# Side-chain swaps in a minibinder against a bacterial nucleoid-associated protein

The target is a bacterial nucleoid-associated protein.

Target sequence: MFGKVGELKKMYDKYKTLQNVLKNLVIRGKEGKFTDAEGNEGDAVVIDISGEMKLRDLKINDTNLLNPAKKEQLEALITTCFQKAQNKAQEIAAEKTKEVLGFDPSNIGNMLGGGGIPGMS

Starting binder sequence: NLADMTRRVDTGLTKLAAIIEQAIKNAGKDRKSKRRIELYLKGFRAAHKNFLKLAEKVKKELEAAANN

The two are predicted to dock like this:
Amino acid sequence: MFGKVGELKKMYDKYKTLQNVLKNLVIRGKEGKFTDAEGNEGDAVVIDISGEMKLRDLKINDTNLLNPAKKEQLEALITTCFQKAQNKAQEIAAEKTKEVLGFDPSNIGNMLGGGGIPGMS
Amino acid sequence: NLADMTRRVDTGLTKLAAIIEQAIKNAGKDRKSKRRIELYLKGFRAAHKNFLKLAEKVKKELEAAANN
């Protein structure tokens, strides 16, 4: 009983650690290239999201896009930027899940018919 | 308590599985990335199942101890 309760507590603590790790991640998507008035190159749109897929920030760095004639161009850049940030965040969330939960190959391999998880030690 | 802890973890792990499934869809034609993430999902689902099995075992042992 003590061993199984201790194992369950360890898994719960790992889950709480995973939630905290994902909450504190900042994943940045970037879209569009522009050169500002000083000649500095940058990304026209930058979006930050968390590992829980929550929007943290949106920046429109190319102010030439703040023009009614540019409405559709800006909308497309933001949409693409957000999709890139989401894809990256989903991939990183999957990796952090594996790292924090610490899949044990001896247990998981047996349960998965010996398939195992690449990158697990 | 044990039941509440188990339910919260189960709910959270279910949401994470959905995120990982979406990452597989987003990999598209990148077969190497897709297969890597599919293997992560397999391991994640096994860990989720093991958690639920362990939680059920602990529940039964606590119930047995309370009857002694």
């Amino acid at each position: 009983m003590f061993g199984k309760v201790g194992e369950l507590k360890k898994m719960y603590d790992k889950y709480k650690t995973l939630q905290n790790v994902l909450k504190n991640l900042v994943i940045r998507g970037k879209e569009g290239k522009f050169t500002d008035a000083e000649g500095n190159e940058g990304d026209a749109v930058v979006i930050d999201i968390s590992g829980e897929m929550k929007l943290r920030d949106l920046k429109i760095n190319d102010t030439n896009l703040l023009n009614p004639a540019k409405k559709e161009q800006l909308e497309a850049l933001i949409t693409t930027c957000f999709q890139k940030a989401q894809n990256k965040a989903q991939e990183i969330a999957a990796e952090k899940t594996k790292e924090v939960l610490g899949f044990d190959p001896s247990n998981i391999g047996n349960m998965l018919g010996g398939g195992g998880i690449p990158g697990m030690s | 308590n044990l039941a509440d802890m188990t339910r919260r973890v189960d709910t959270g792990l279910t949401k994470l599985a959905a995120i990982i499934e979406q990452a597989i869809k987003n990999a598209g034609k990148d077969r190497k990335s897709k297969r890597r993430i599919e293997l992560y999902l397999k391991g994640f689902r096994a860990a989720h199942k093991n958690f639920l099995k362990l939680a059920e075992k602990v529940k039964k042992e606590l119930e047995a101890a309370a009857n002694n």

All structures and effects described here come from computation, and none was measured in an experiment.

1. We begin with two swaps in the binder's second helix, Glu61 to Leu and Ala65 to Leu. Glu61 lies against target Met1 and forms a salt bridge with target Lys4, while Ala65 only grazes Met1. Computed binding goes down, so the starting design remains our baseline, the best design so far. The mutant cannot be placed reliably on the target. Losing the charge that pairs with Lys4 is a plausible cause, but we cannot separate the two swaps.

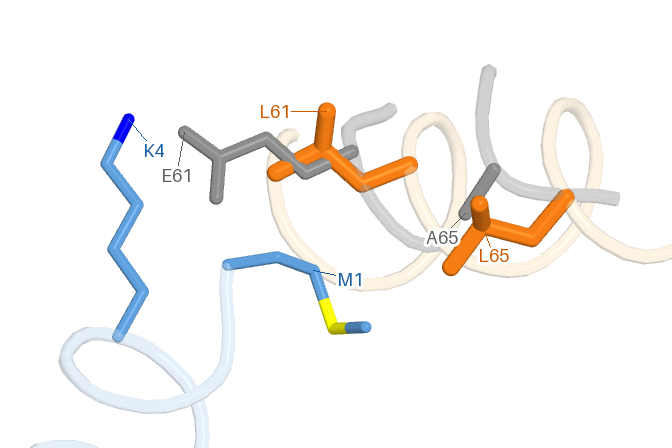
Binder Glu61 to Leu and Ala65 to Leu, with old side chains in gray, new ones in orange, and target Met1 and Lys4 in blue. Here and below, any dashes link polar atoms that lie close in one sampled model; the text follows the consensus of the predictions, so the two can differ.

2. Next come Ile20 to Tyr in the binder's first helix and Lys57 to Glu in its second. Ile20 rests on target Ala94, and Lys57 brushes target Lys4. This mutant is predicted to bind more tightly and becomes the baseline. Tyr20 keeps the Ala94 contact and hydrogen-bonds to target Thr97, while Glu57 forms a salt bridge with Lys4. Elsewhere, binder Asn26 shifts from target Asn87 to Gln86, and binder Gln22 leaves target Gln90. The new hydrogen bond could help, as could turning charge repulsion into attraction.

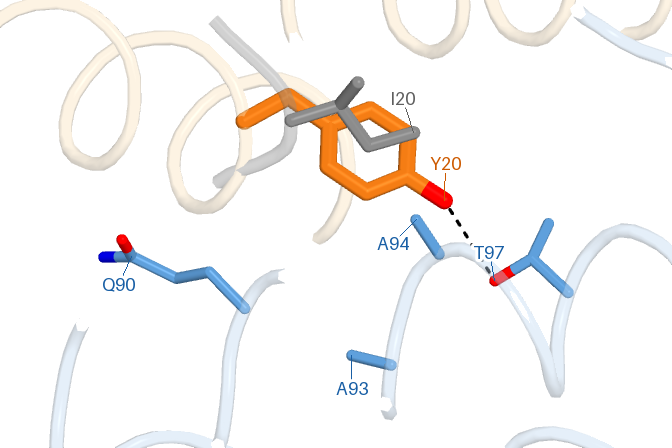
Binder Ile20 to Tyr, with target Gln90, Ala93, Ala94 and Thr97.

3. Asn50 to Asp puts a negative charge on the binder's second helix, at a position with no lasting target contact. Predicted affinity is essentially unchanged, and the baseline keeps Asn50. Aspartate finds no partner either, which probably explains the result, although some contacts shift elsewhere in the interface.

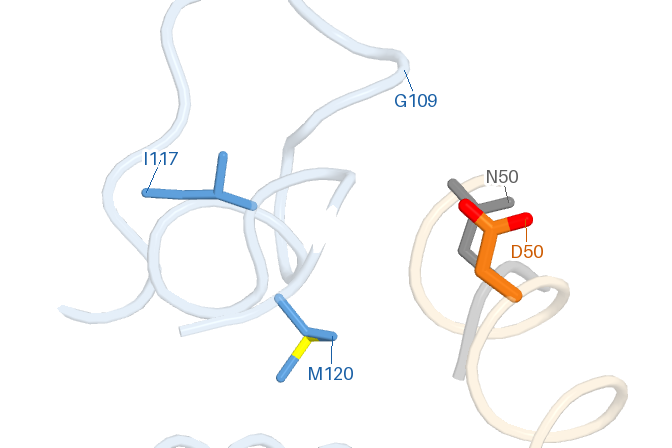
Binder Asn50 to Asp, with target Gly109, Ile117 and Met120.

4. Now the binder takes Asn26 to Tyr in the first helix and Ala55 to Met in the second. Asn26 hydrogen-bonds to target Gln86, and Ala55 sits against target Leu8. Predicted affinity decreases sharply, and neither swap is kept. There is no trustworthy model of this complex to inspect. Both side chains grow, so crowding at either site is possible, as is the loss of the asparagine's hydrogen bond.

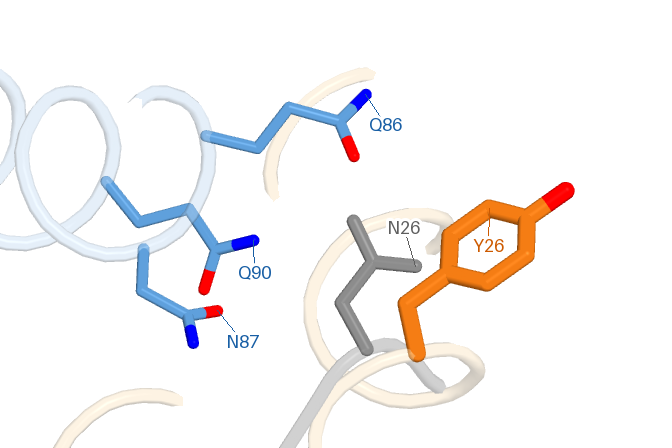
Binder Asn26 to Tyr, with target Gln86, Asn87 and Gln90.

5. In the binder's first helix, Thr14 to Leu replaces a small polar residue that makes no consistent contact with the target. The predicted effect is negative, so threonine stays. The mutant has no dependable bound arrangement, and the contacts do not explain why this position matters.

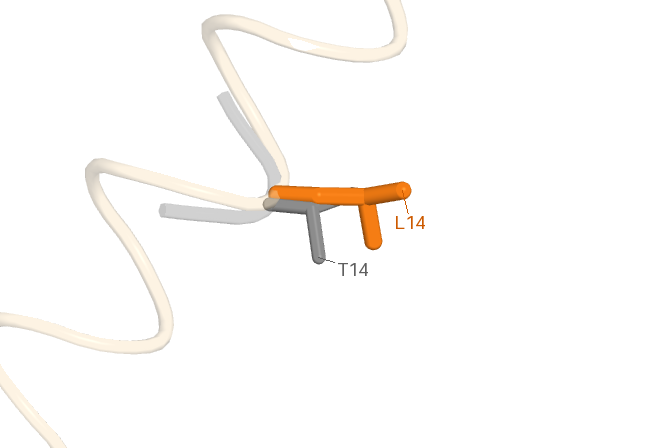
Binder Thr14 to Leu, with no target residue near enough to be drawn.

6. We return to the binder's second helix for Asn50 to Glu, offering a longer acidic side chain where asparagine has no regular partner. Computed binding holds about level, and the baseline stands. Glu50 just reaches target Ile117, while binder Ala23 loses touch with target Gln90. A glancing contact between a charged side chain and a hydrophobic one probably offers little.

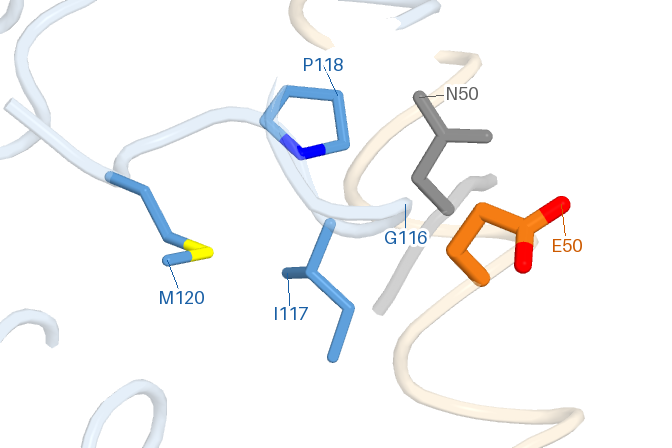
Binder Asn50 to Glu, with target Gly116, Ile117, Pro118 and Met120.

7. Ala55 to Phe puts an aromatic ring where the binder's second helix meets target Leu8 with only a methyl group. The swap is predicted to diminish binding and is dropped. No reliable complex emerges, but a likely reading is that the helices approach too closely here for a large side chain. That would also fit mutant 4, which carries methionine at this position alongside another swap.

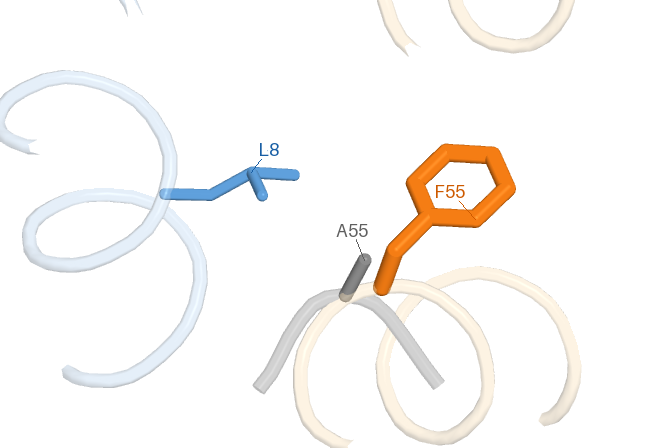
Binder Ala55 to Phe, with target Leu8.

8. One turn along the same binder helix, we have Val58 to Met. The valine nestles among target Lys4, Val5 and Leu8. This mutant is predicted to bind more weakly, and Val58 remains. Its placement on the target is too uncertain to give new contacts. Compact, branched valine may fill a shallow hollow that accommodates the longer, more flexible methionine poorly.

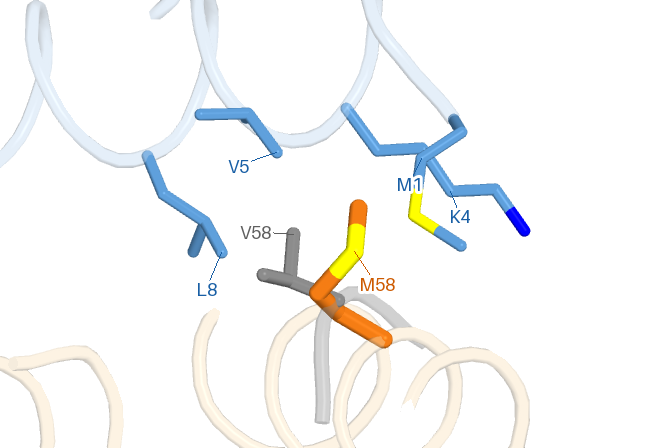
Binder Val58 to Met, with target Met1, Lys4, Val5 and Leu8.

9. Near the binder's C-terminus, Ala65 to Glu changes a residue with no persistent target contact in the baseline. The predicted effect is neutral, so the swap is not carried forward. Binder Glu65 and Leu62 both settle against target Met1, while the hydrogen bonds from binder Tyr20 and Asn26 disappear. These changes may offset one another, or contact at the target's very tip may count for little.

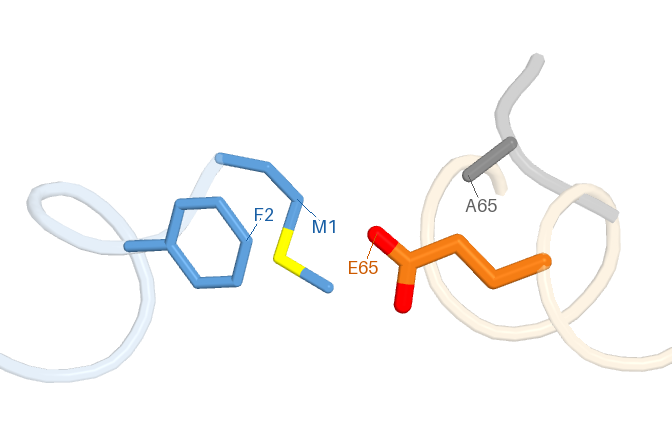
Binder Ala65 to Glu, with target Met1 and Phe2.

10. Arg8 to Glu reverses a charge early in the binder's first helix, where arginine only skims target Tyr12 and Tyr15. Computed binding goes up, and Glu8 joins the baseline. The glutamate lies against Tyr12, hydrogen-bonds to it and forms a salt bridge with target Lys16. An acid probably suits this spot because it attracts a lysine that arginine would repel. Farther away, binder Leu39 gains contact with target Pro105, and binder Asn26 loses its bond to target Gln86.

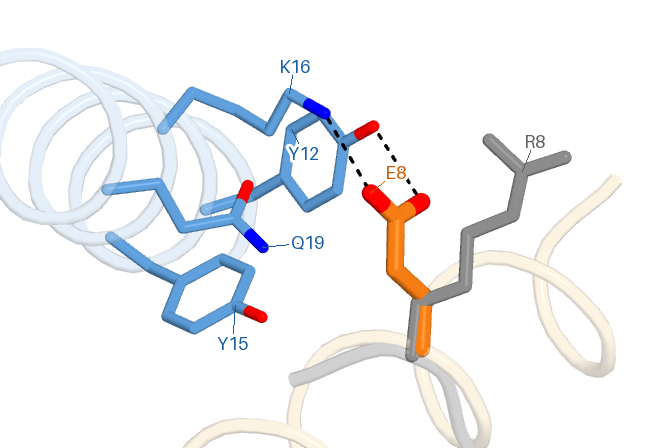
Binder Arg8 to Glu, with target Tyr12, Tyr15, Lys16 and Gln19.

11. Phe44 to Leu exchanges one hydrophobic residue for another in the binder's second helix. The phenylalanine ring presses on target Thr97 and Leu101. Predicted affinity increases, making this mutant the baseline. Leu44 itself only lightly touches target Thr97, Leu101 and Phe103, but binder Glu8, Leu16 and Ile19 gain contacts with target Tyr15, Thr97 and Gln90, respectively. The smaller side chain may let the neighboring first helix sit more snugly on the target.

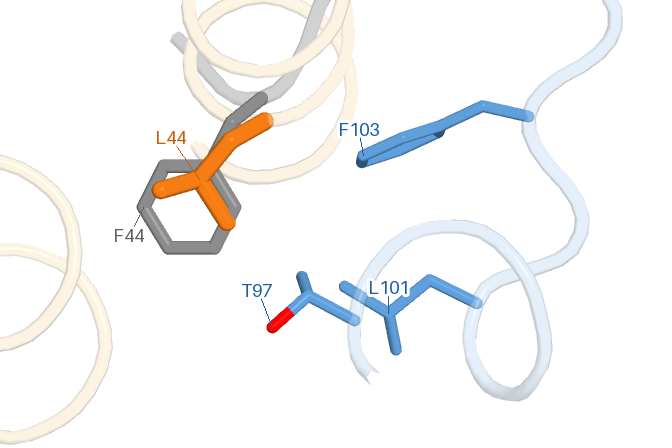
Binder Phe44 to Leu, with target Thr97, Leu101 and Phe103.

12. A turn farther along the binder, Ala47 to Phe enlarges a residue that makes faint contact with target Met11. Computed binding hardly moves, and the baseline retains alanine. The ring leans on target Met11 and Leu101, while binder Asn26 loses a hydrogen bond to target Asn87. There seems to be room for bulk here, but filling it brings no net predicted benefit.

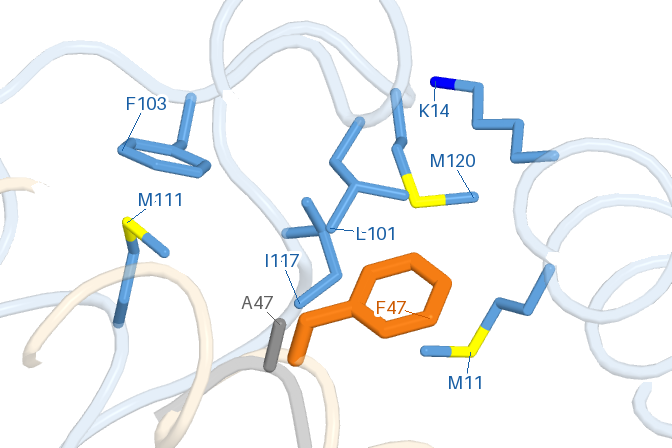
Binder Ala47 to Phe, with nearby target residues including Met11, Leu101 and Phe103.

13. Tyr20 to Ile puts the starting residue back in the binder's first helix. The tyrosine covers target Ala93, Ala94 and Thr97 and hydrogen-bonds to Thr97. The swap is predicted to boost binding, and we carry it forward. Ile20 contacts Ala94 and Thr97 without that bond, while binder Leu16 gains target Leu18 and binder Leu44 closes on Thr97. Again, less bulk may let the neighbors fit better. This suggests that Glu57 drives the gain in mutant 2, although the surrounding sequence has since changed.

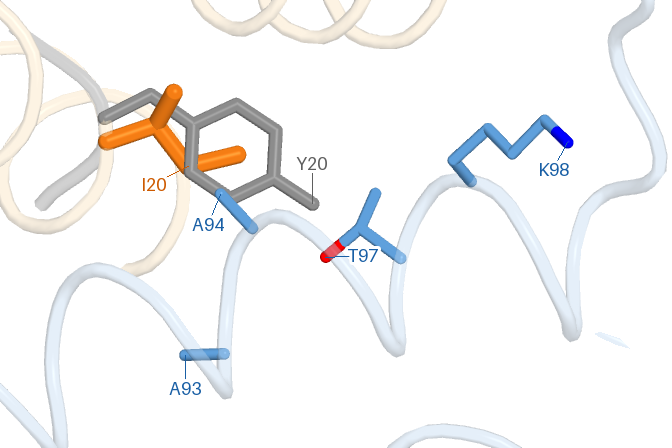
Binder Tyr20 to Ile, with target Ala93, Ala94, Thr97 and Lys98.

14. Near the start of the binder's second helix, Ser33 to Lys lengthens a side chain that has no stable contact with the target. Predicted affinity stays about the same, and serine is kept. Lys33 does reach target Glu91 and forms a salt bridge. Such a pair at the edge of an interface may barely repay the cost of shedding water and holding a flexible lysine still.

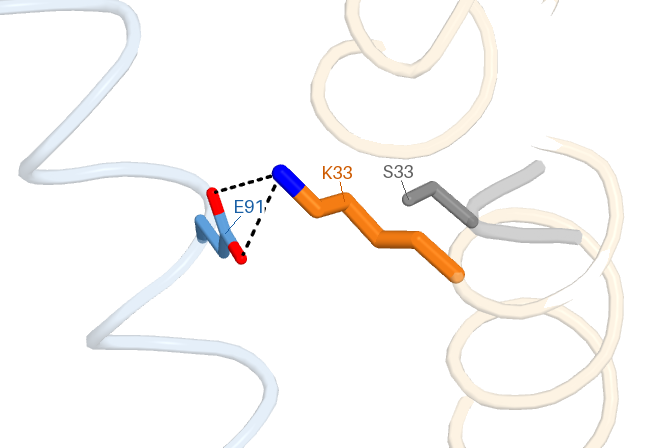
Binder Ser33 to Lys, with target Glu91.

15. Gly43 to Gln adds a side chain where the binder's second helix just brushes target Phe103 and Ile117. The mutant is predicted to bind about as tightly as the baseline, which stays in place. Gln43 meets target Met120, while binder Phe51 loses contact with target Tyr12. The target's glycine-rich tail is probably mobile, so touching it may be worth little.

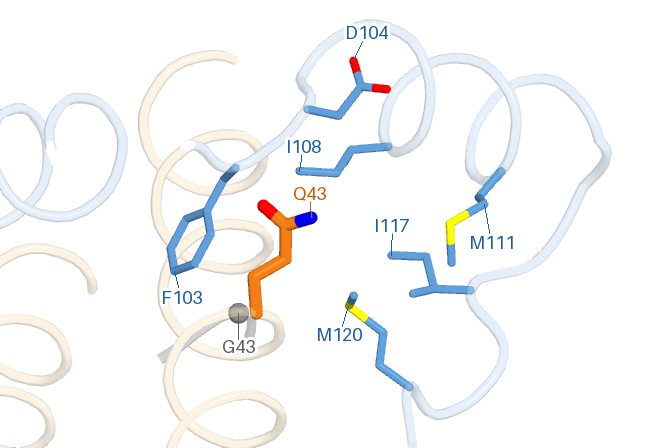
Binder Gly43 to Gln, with nearby target residues including Phe103, Ile117 and Met120.

16. Here the binder's second helix carries both Tyr40 to Glu and Ala47 to Phe. Tyr40 spans target Ala94, Glu95, Lys98 and Phe103 and hydrogen-bonds to Glu95, while Ala47 grazes target Met11 and Leu101. Computed binding shows no clear change, and neither swap is adopted. Glu40 retains only Ala94 and Lys98, and binder Arg36 loses its salt bridge to Glu95. Meanwhile, Phe47 engages target Met11, Leu101 and Met120, and binder Lys42 and Leu62 pick up contacts. Gains and losses may cancel, though Phe47 alone is neutral in mutant 12, so position 40 may simply be tolerant.

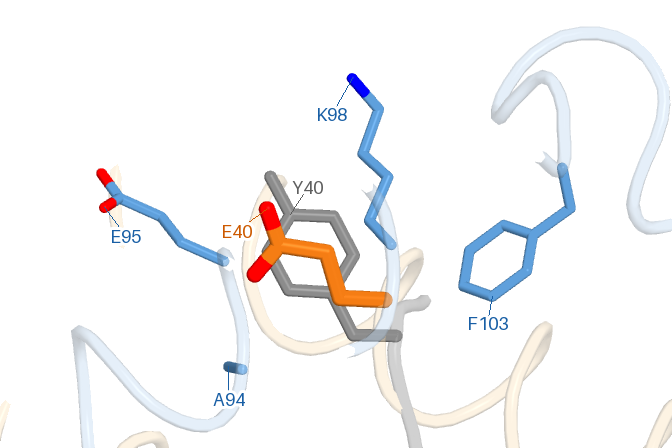
Binder Tyr40 to Glu, with target Ala94, Glu95, Lys98 and Phe103.

17. Asn50 to Asp comes up again, now on a baseline where this binder asparagine lightly touches target Met11. The predicted effect is negligible, and Asn50 stays. Aspartate, nearly the same shape, makes the same marginal contact. Together with mutants 3 and 6, this suggests that the target is indifferent to a negative charge here.

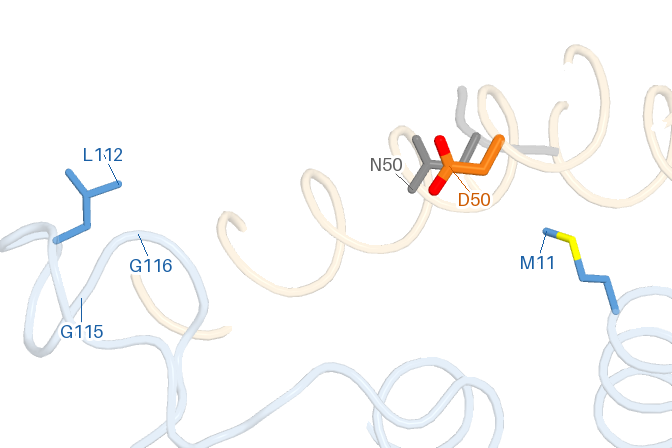
Binder Asn50 to Asp, with target Met11, Leu112, Gly115 and Gly116.

18. Consider Leu54 to Lys together with Glu61 to Asp, both in the binder's second helix. Leu54 lies across target Lys4, Glu7 and Leu8, and Glu61 pairs with Lys4. Predicted affinity is little altered, so the baseline stands. Lys54 keeps the leucine's contacts, adds target Met11 and forms a salt bridge with Glu7. Asp61 still pairs with Lys4 and touches target Met1, but binder Glu57 loses its own bridge to Lys4. The lysine's hydrocarbon stem probably stands in for leucine, while one charge pair is traded for another.

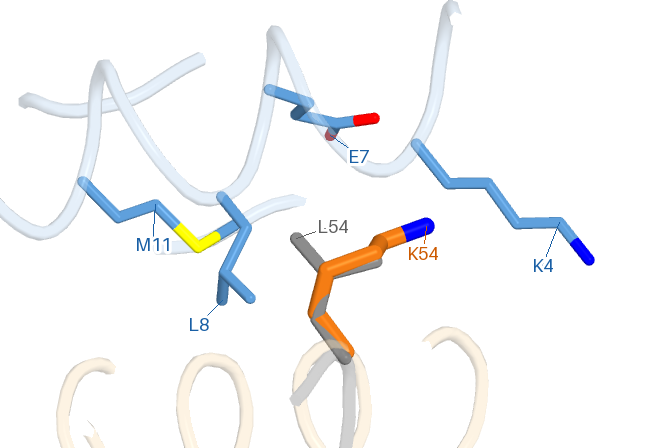
Binder Leu54 to Lys, with target Lys4, Glu7, Leu8 and Met11.

19. Ile19 to Val and Ile24 to Ala both trim the binder's first helix. Ile19 rests against target Met53 and Gln90, whereas Ile24 has no regular target partner. Computed binding remains much the same, and the swaps are left out. Val19 preserves the isoleucine's contacts, and Ala24 stays clear of the target, so the removed atoms appear to contribute little.

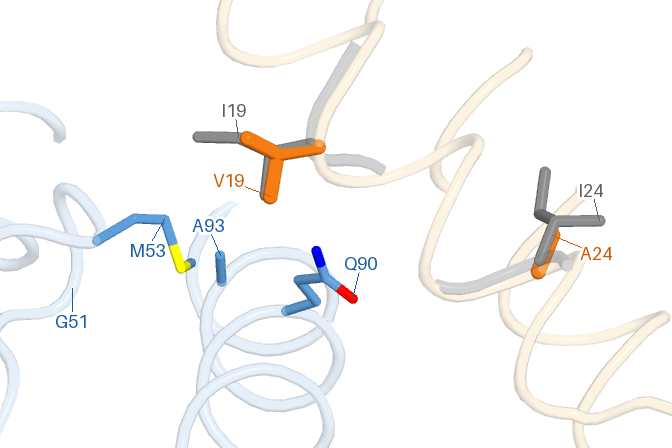
Binder Ile19 to Val and Ile24 to Ala, with target Gly51, Met53, Gln90 and Ala93.

The best design in the series is mutant 13, which is predicted to bind far more tightly than the start and has a confidently modelled interface. It differs from the start by Arg8 to Glu, Phe44 to Leu and Lys57 to Glu.

Final binder sequence: NLADMTREVDTGLTKLAAIIEQAIKNAGKDRKSKRRIELYLKGLRAAHKNFLKLAEEVKKELEAAANN

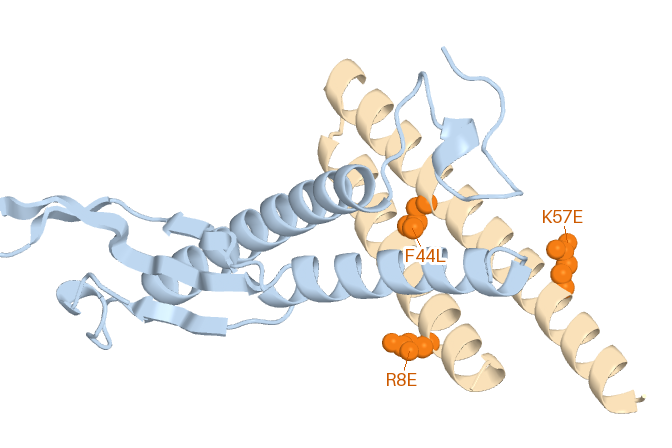
The whole final complex, with the target in pale blue, the binder in pale orange, and the side chains that differ from the start as orange spheres.

So what does this target want from a binder? The predictions favor two helices with a closely fitted hydrophobic face. Binder Met5, Val9, Leu13, Phe51, Leu54, Ala55 and Val58 cover the target's N-terminal helix around Leu8, Met11, Tyr12 and Tyr15. Binder Leu16, Ile19, Ile20, Tyr40 and Leu44 extend that face over target Leu18, Met53, Ala94 and Thr97. Medium aliphatic side chains are preferred to the aromatic ones tried at binder positions 20 and 44, with alanine favored at 55 and valine at 58.

Around that face, the predictions favor acids opposite the target's lysines: binder Glu8 for Lys16, and binder Glu57 and an acid at 61 for Lys4. In the model, binder Arg36 also pairs with target Glu91 and Glu95, and binder Asn26 hydrogen-bonds to target Asn87 and Gln90, though neither binder residue is tested alone.

The predictions argue against a bulky residue at binder position 55, methionine at 58, arginine at 8 and, for unexplained reasons, leucine at 14. Tyrosine at 26 and leucines at 61 and 65 are suspect only as parts of double mutants. Extra contacts from binder positions 33, 43, 47 and 65 leave computed binding about where it is, so a snug central fit and acids beside target Lys4 and Lys16 appear to matter more than a wider footprint.